Client: What is the target?

Consultant: L-threonylcarbamoyladenylate synthase from Myxococcota, or possibly one domain of it. The binder is a nanobody.

Client: Here are the sequences, each numbered sequentially along its own chain.

Target: MAASEGVGVRRIVSERTALELLCLGEVVAVATESSFGLLADASNPRAVDRLFAAKHRESKGVGLIVPAFSAWERWVTEIPAHARLLAQRFWPGGLTIVLPAAHHVDTRLTQRGTIGVREAGPSAAARLARLSGLVLTATSANPPGAPAALDHVSAERALPGVWVAIGRAPGGLPSTLVALEGARGRLIREGAVARQAVGQVVALD

Starting nanobody: QVQLQESGGGLVQAGGSLRLSCAASGSISSFNTVGWYRQAPGKQREFVAISATVFILYAGSVKGRFTISRDNAKNTVYLQMNSLEPEDTAVYYCNVRRRGLQYWGQGTQVTVSA

Structure prediction before any mutation:
Amino acid sequence: MAASEGVGVRRIVSERTALELLCLGEVVAVATESSFGLLADASNPRAVDRLFAAKHRESKGVGLIVPAFSAWERWVTEIPAHARLLAQRFWPGGLTIVLPAAHHVDTRLTQRGTIGVREAGPSAAARLARLSGLVLTATSANPPGAPAALDHVSAERALPGVWVAIGRAPGGLPSTLVALEGARGRLIREGAVARQAVGQVVALD
Amino acid sequence: QVQLQESGGGLVQAGGSLRLSCAASGSISSFNTVGWYRQAPGKQREFVAISATVFILYAGSVKGRFTISRDNAKNTVYLQMNSLEPEDTAVYYCNVRRRGLQYWGQGTQVTVSA
Repeated sequence: MAASEGVGVRRIVSERTALELLCLGEVVAVATESSFGLLADASNPRAVDRLFAAKHRESKGVGLIVPAFSAWERWVTEIPAHARLLAQRFWPGGLTIVLPAAHHVDTRLTQRGTIGVREAGPSAAARLARLSGLVLTATSANPPGAPAALDHVSAERALPGVWVAIGRAPGGLPSTLVALEGARGRLIREGAVARQAVGQVVALD
Repeated sequence: QVQLQESGGGLVQAGGSLRLSCAASGSISSFNTVGWYRQAPGKQREFVAISATVFILYAGSVKGRFTISRDNAKNTVYLQMNSLEPEDTAVYYCNVRRRGLQYWGQGTQVTVSA
């Protein structure tokens, strides 16, 4: 892998190179099913260090993209029945389920002891998770307050010095976030999956 | 649950060769990646080689001397180490990734004498 050695070296890379970089613990901006996100190996402390060095410092919690349906079981303390039903109904897709984080999860990736997880819909990010077998972080590639980056040129411009996988994202709403407490759900953010659709599976507050 | 058992380590003179093996309890065709890492005394564990379906990577210090390979029929990953140097002395660990989890072997000692 050729590292940047001077002025003018592009950091836009192929999906294959992005896969290699992620497996080595590097951070890569990659198209998701909505916009570009910052991906890093969630189990690698050095990758998490690089993630927080690359993203703007005001963000706290980070979502996770799992490589396969069953992979989330080791990243949360338990999976309630209605959480499993939500995943069965909406994954792969735009529903993020917020649950208490497993003991091994880097606390920088949590918010008040919880993490959001999803099996992402069709996208470069989903392919990279599947091919690598990694649980990958997913957080906004753009600075707070800036428009979402929808192509690799915009992503590179928004995050100078960050590796960017060549590609485009379709835009649209980000994932819906639902937290589960006992038998009920709390909708943190309505996004790609409508409140009414989530409510068909779990009673919402 | 993947169990890994390394073998093939030992003492060898500089310039010599060793072949490390890593036997897996499950089908290695199901692994997203397989790889080798090493740890010398007093140092951090470092990357040696990673093999995935679409790429193979080597650490710069071993490129051209070491080769990672797989034998799917035997569920075994290999590391062929040629032109060994005293600096290659370390415990070598097999690593695999499958569906969001990593698995490590117990390690095998490689000692290269001058």

Where is the site?

Consultant: It takes in the target's helical stretches around Arg16 to Leu24, Ala71 to Trp75 and Arg130 to Ser132, plus loop residues such as Asp41, Gly133 and Leu134. Every structure and outcome here is computed, and none comes from an assay. Each variant is compared with the parent, meaning the best design so far.

Client: What do p.Val54Arg and p.Arg99Pro in the nanobody do to binding?

Consultant: They are predicted to weaken it greatly. In the parent, CDR2's Val54 rests against the target's Arg16, while CDR3's Arg99 only grazes the target near Pro67. The variant has no reliable pose, so its contacts are unknown. Arginine beside arginine may be repelled, and proline may constrain the loop.

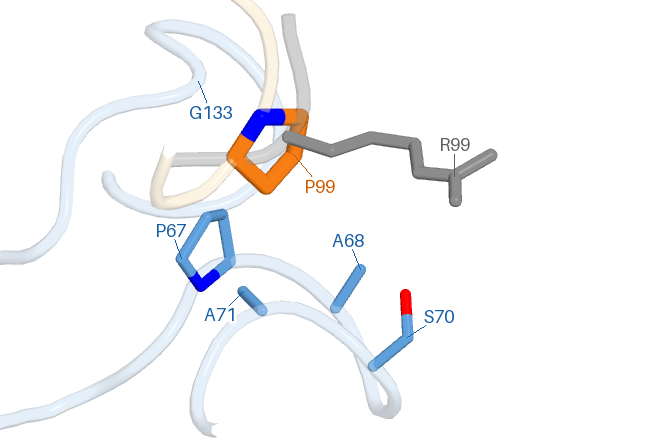
Close-up of p.Arg99Pro near the target's Pro67, Ala71 and Gly133, with the old side chain gray, the new one orange and target residues blue. In every panel, a dashed line is a polar contact in that particular model; the text follows the consensus of the predictions, so the two can differ.

Client: Is the variant with p.Leu57Phe and p.Leu101His an improvement or a regression?

Consultant: A predicted regression, and its placement is uncertain. The parent's Leu57, in CDR2, lies against the target's Glu20 and Leu24, and its Leu101, in CDR3, against Arg74. Phenylalanine may fit the helix less well, or the more polar histidine may be a poorer partner for arginine.

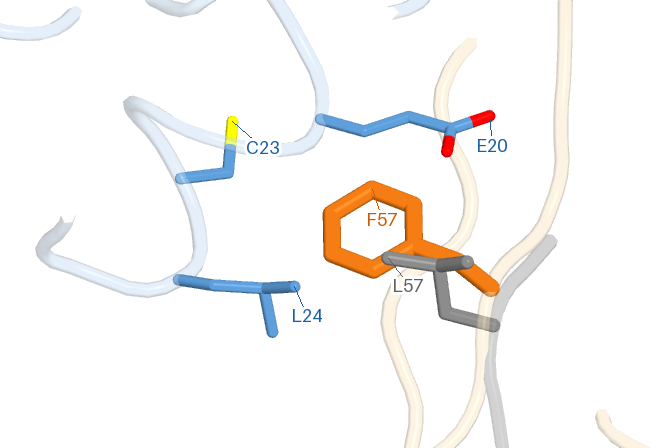
Close-up of p.Leu57Phe beside the target's Glu20, Cys23 and Leu24.

Client: True or false: p.Phe55His with p.Arg99Ser would cost some binding.

Consultant: True, the predicted loss is large, with no dependable pose. The nanobody's Phe55, in CDR2, covers the target's Leu19, Glu20 and Cys23. Histidine is smaller and more polar, and may suit that largely greasy patch poorly. Arg99 has little contact to lose, though the effects cannot be separated here.

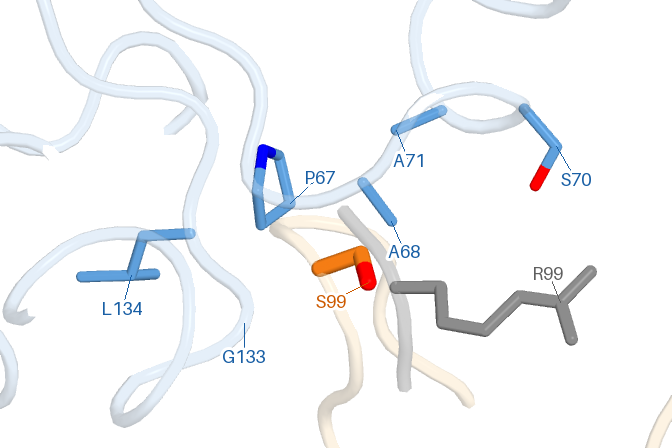
Close-up of p.Arg99Ser, laid onto the parent's pose, near the target's Pro67, Ala71 and Gly133.

Client: Tell me plainly whether p.Phe55Asn with p.Arg99Gln helps or harms.

Consultant: It harms predicted binding badly, and the nanobody cannot be placed with confidence. Asparagine removes the ring that covers the target's Leu19 and Cys23, which seems likelier to matter than glutamine replacing a marginal arginine.

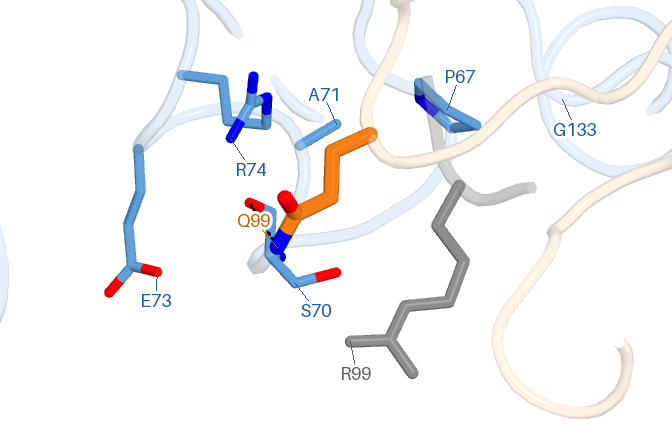
Close-up of p.Arg99Gln near the target's Pro67, Ser70 and Arg74.

Client: What do p.Phe55Tyr and p.Gly100Ile do to the strength of the complex?

Consultant: They weaken the modelled complex sharply, leaving its geometry unresolved. The parent's Gly100, in CDR3, hydrogen-bonds backbone to backbone with the target's Gly133. So close an approach may leave no room for a branched side chain. Tyrosine keeps the ring at 55 but adds a hydroxyl that could be awkward to bury.

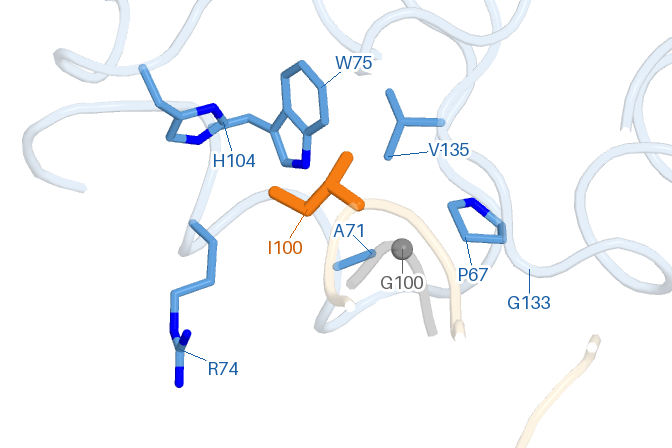
Close-up of p.Gly100Ile, laid onto the parent's pose, near the target's Ala71, Trp75 and Gly133.

Client: Say whether p.Phe55Tyr with p.Gly100Trp raises binding.

Consultant: It doesn't; predicted binding falls steeply, again without a trustworthy pose. Tryptophan could crowd the backbone pairing with the target's Gly133. Since this variant and the previous one share Tyr55, the tyrosine could also explain both.

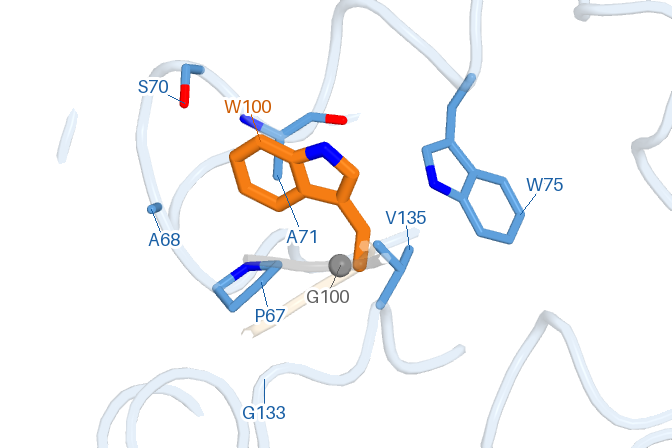
Close-up of p.Gly100Trp, laid onto the parent's pose, near the target's Pro67, Trp75 and Gly133.

Client: What do p.Gly100Ser and p.Leu101Tyr do to binding?

Consultant: They are expected to weaken it greatly, and no clear arrangement emerges. Phe55 is intact this time. Even serine may be too much beside the target's Gly133, perhaps because the loop needs glycine's backbone freedom, but tyrosine replacing the leucine against Arg74 could contribute.

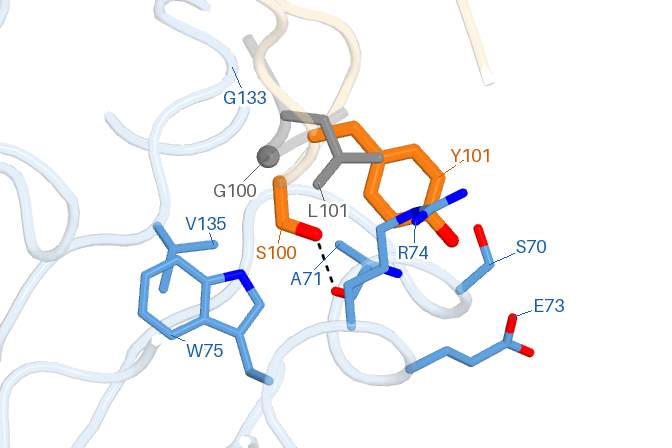
Close-up of p.Gly100Ser and p.Leu101Tyr near the target's Arg74, Trp75 and Gly133.

Client: Is p.Leu57Ile with p.Arg97Glu an improvement or a regression?

Consultant: A large predicted regression, with the pose in doubt. The parent's Arg97, in CDR3, forms a salt bridge with the target's Asp41 and leans on Leu134. Glutamate would put like charges together, a plausible cause, while isoleucine changes the shape offered to the target's Leu24.

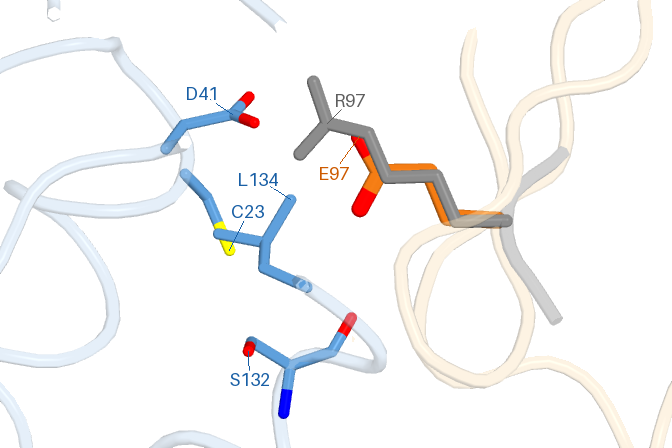
Close-up of p.Arg97Glu, laid onto the parent's pose, near the target's Asp41 and Leu134.

Client: True or false: p.Arg99Ser with p.Leu101Trp would cost some binding.

Consultant: False; predicted binding rises, and this becomes the parent. Trp101 keeps leucine's contact with the target's Arg74 and also reaches His104, while the backbone of Gly100 gains a hydrogen bond to the target's Trp75. Ser99, like the arginine, only brushes the surface. A broad indole suits flat arginine and histidine side chains, though neither replacement is isolated. Ser99 is evidently tolerable here, which points toward His55 in the earlier loss.

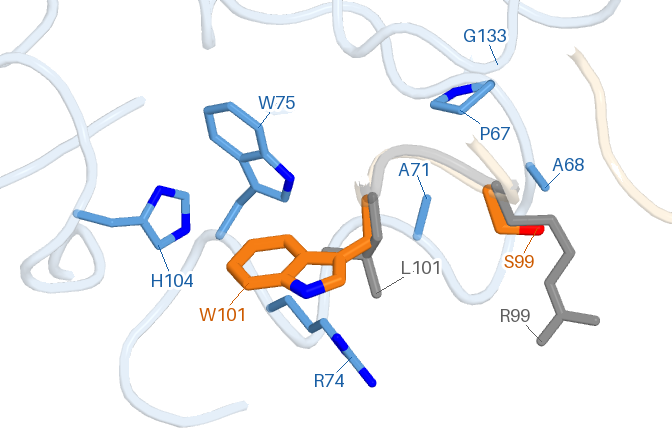
Close-up of p.Arg99Ser and p.Leu101Trp near the target's Arg74, Trp75 and His104.

Client: Tell me plainly whether p.Val54Ile with p.Arg98Leu helps or harms.

Consultant: It helps, by prediction, and both carry forward. Ile54 keeps the backbone hydrogen bond that the parent's Val54 makes to the target's Arg16, and the longer side chain adds hydrophobic contact with Leu19. Position 98, in CDR3, has no lasting target contact either way, so any effect there may be indirect.

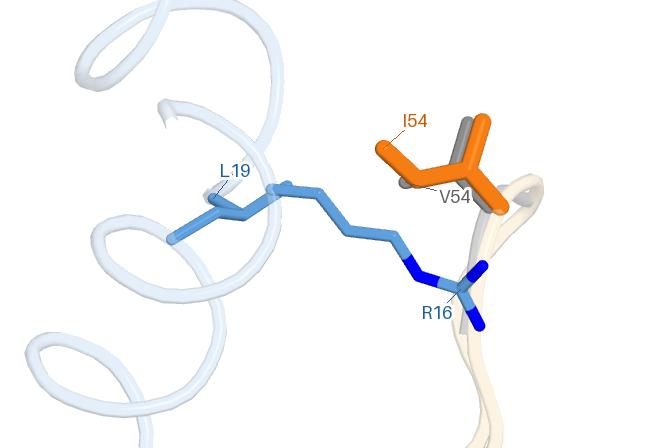
Close-up of p.Val54Ile beside the target's Arg16 and Leu19.

Client: What do p.Ile28Thr and p.Ala52Gly do to the strength of the complex?

Consultant: They strengthen the modelled complex, giving a new parent. Neither position, 28 in CDR1 or 52 in CDR2, steadily touches the target before or after. Elsewhere, the nanobody's Thr33 settles against the target's Ser132, and Arg97 regains its salt bridge with Asp41, which had lapsed in the parent. The loops may shift subtly, but direct contacts don't explain the gain.

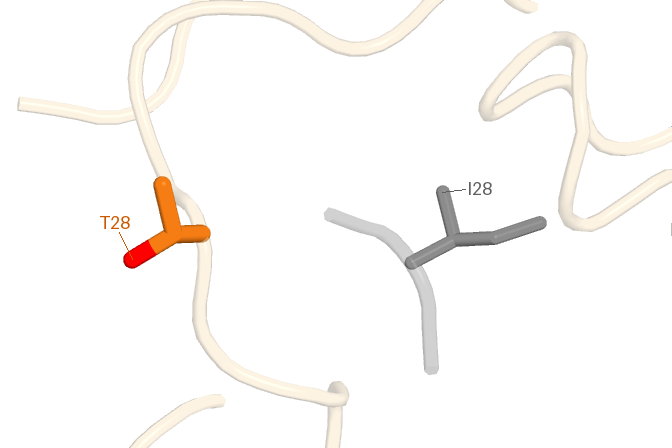
Close-up of p.Ile28Thr, with the old binder laid onto the new pose and no target residue near enough to draw.

Client: Say whether p.Ile50Phe with p.Gly100Tyr raises binding.

Consultant: It doesn't; it lowers predicted binding drastically, with no credible pose. CDR2's Ile50 only skims the target's Cys23 and Leu24, whereas Gly100 now bonds through its backbone to Trp75 and Gly133. A ring at 100 could disrupt that close fit, though added bulk at 50 may matter too.

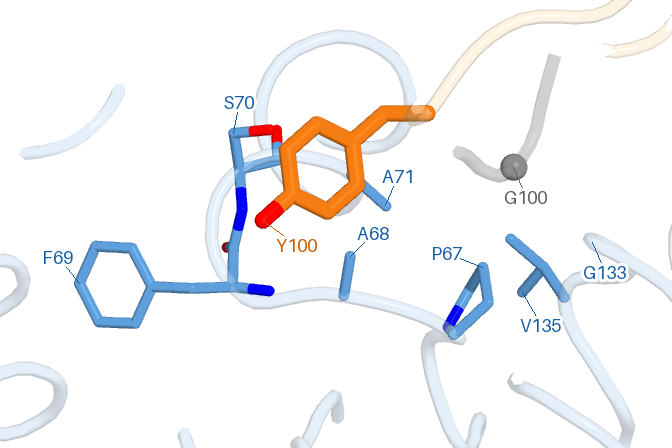
Close-up of p.Gly100Tyr, laid onto the parent's pose, near the target's Pro67, Ala71 and Gly133.

Client: What do p.Thr33Lys and p.Ser99Thr do to binding?

Consultant: They are predicted to weaken it severely, and the docking is uncertain. CDR1's Thr33 sits against the target's Ser132, where a long, charged lysine may not fit. Threonine adds only a methyl at the lightly engaged position 99, but it cannot be cleared of blame.

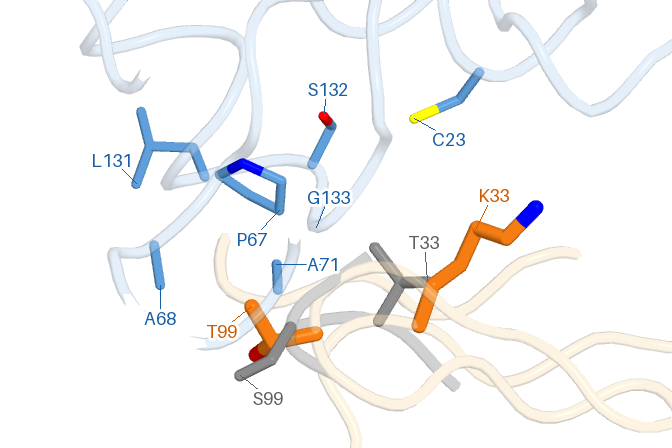
Close-up of p.Ser99Thr and p.Thr33Lys near the target's Pro67, Ser132 and Gly133.

Client: Is p.Leu57Gly with p.Gly100Arg an improvement or a regression?

Consultant: A major predicted regression, without a settled pose. Glycine at 57 removes the side chain lying on the target's Glu20 and Leu24. Arginine at 100 brings bulk to the close approach at Gly133, and positive charge near the target's Arg74. Either might suffice.

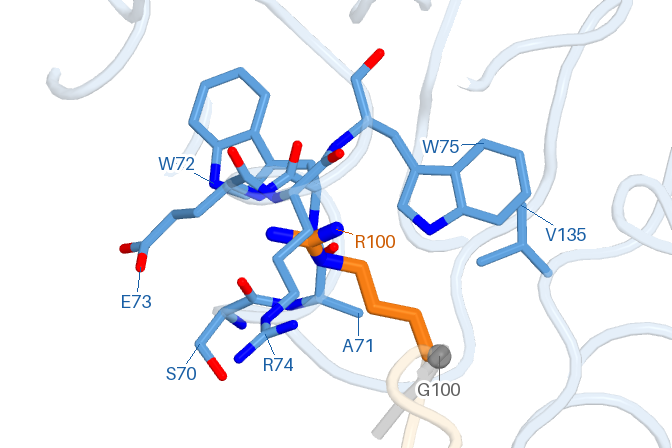
Close-up of p.Gly100Arg, laid onto the parent's pose, near the target's Ala71, Arg74 and Trp75.

Client: True or false: p.Ser99Tyr with p.Trp101Leu would cost some binding.

Consultant: True, much predicted binding is lost. Tyr99 presses on the target's Ser70 and Arg74, while Leu101 touches Trp75 and His104, giving up tryptophan's contact with Arg74. The nanobody's Thr53 gains a hydrogen bond to the target's Leu131 backbone. However, Asn32 in CDR1 loses its bond to the Arg130 backbone, Thr33 leaves Ser132, and Gly100 loses its bond to Trp75. The new contacts seem to come at the price of shifting the nanobody.

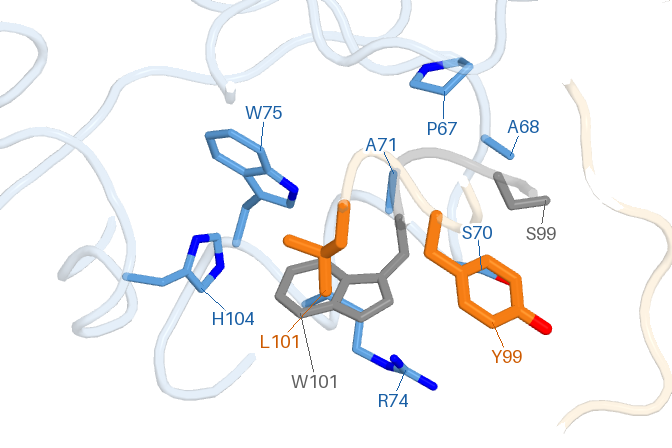
Close-up of p.Ser99Tyr and p.Trp101Leu near the target's Ser70, Arg74, Trp75 and His104.

Client: Tell me plainly whether p.Arg97Thr with p.Trp101Ala helps or harms.

Consultant: It harms predicted binding greatly, and no convincing pose remains. Threonine cannot form a salt bridge with the target's Asp41, and alanine is too small to span Arg74 and His104, so CDR3 probably loses support on both sides.

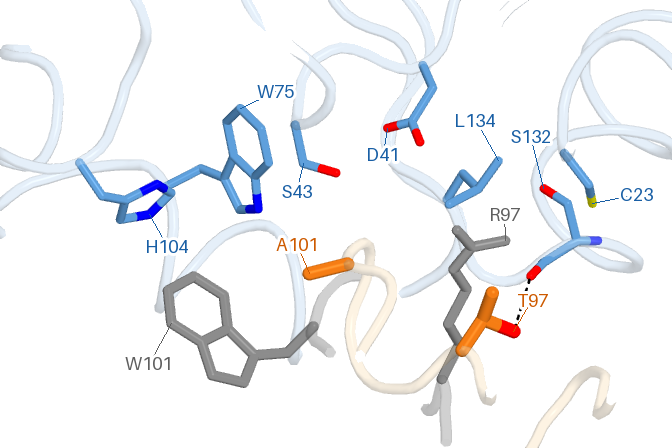
Close-up of p.Arg97Thr and p.Trp101Ala near the target's Asp41, His104 and Leu134.

Client: Which design comes out best?

Consultant: The one carrying p.Ile28Thr, p.Ala52Gly, p.Val54Ile, p.Arg98Leu, p.Arg99Ser and p.Leu101Trp. Its predicted binding is far better than the starting nanobody's, and its interface is modelled with confidence.

Its sequence: QVQLQESGGGLVQAGGSLRLSCAASGSTSSFNTVGWYRQAPGKQREFVAISGTIFILYAGSVKGRFTISRDNAKNTVYLQMNSLEPEDTAVYYCNVRLSGWQYWGQGTQVTVSA

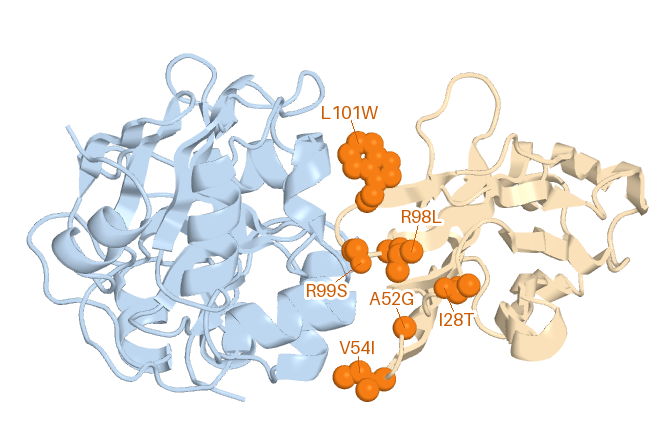
The whole final complex, with the target pale blue, the binder pale orange and side chains that differ from the start as orange spheres.

Client: What does this target want from a binder?

Consultant: The predictions favor hydrophobic side chains along the target's helix from Arg16 to Leu24, supplied by Ile54, Phe55, Leu57 and the framework's Phe47. In CDR3 they favor positive Arg97 opposite the target's Asp41, glycine at 100 for backbone bonding to Trp75 and Gly133, and tryptophan at 101 against Arg74 and His104, with serine accommodated at 99. Compact, polar Asn32 and Thr33 meet the target around Arg130 and Ser132, while Gln44 and Gln102 hydrogen-bond to its Arg46 and Ser43, respectively.

They disfavor any side chain at 100, more polar residues at 55, reshaping Leu57, losing the positive charge at 97, lysine at 33 and shrinking Trp101. Because the replacements all come in pairs, each of these preferences remains an inference.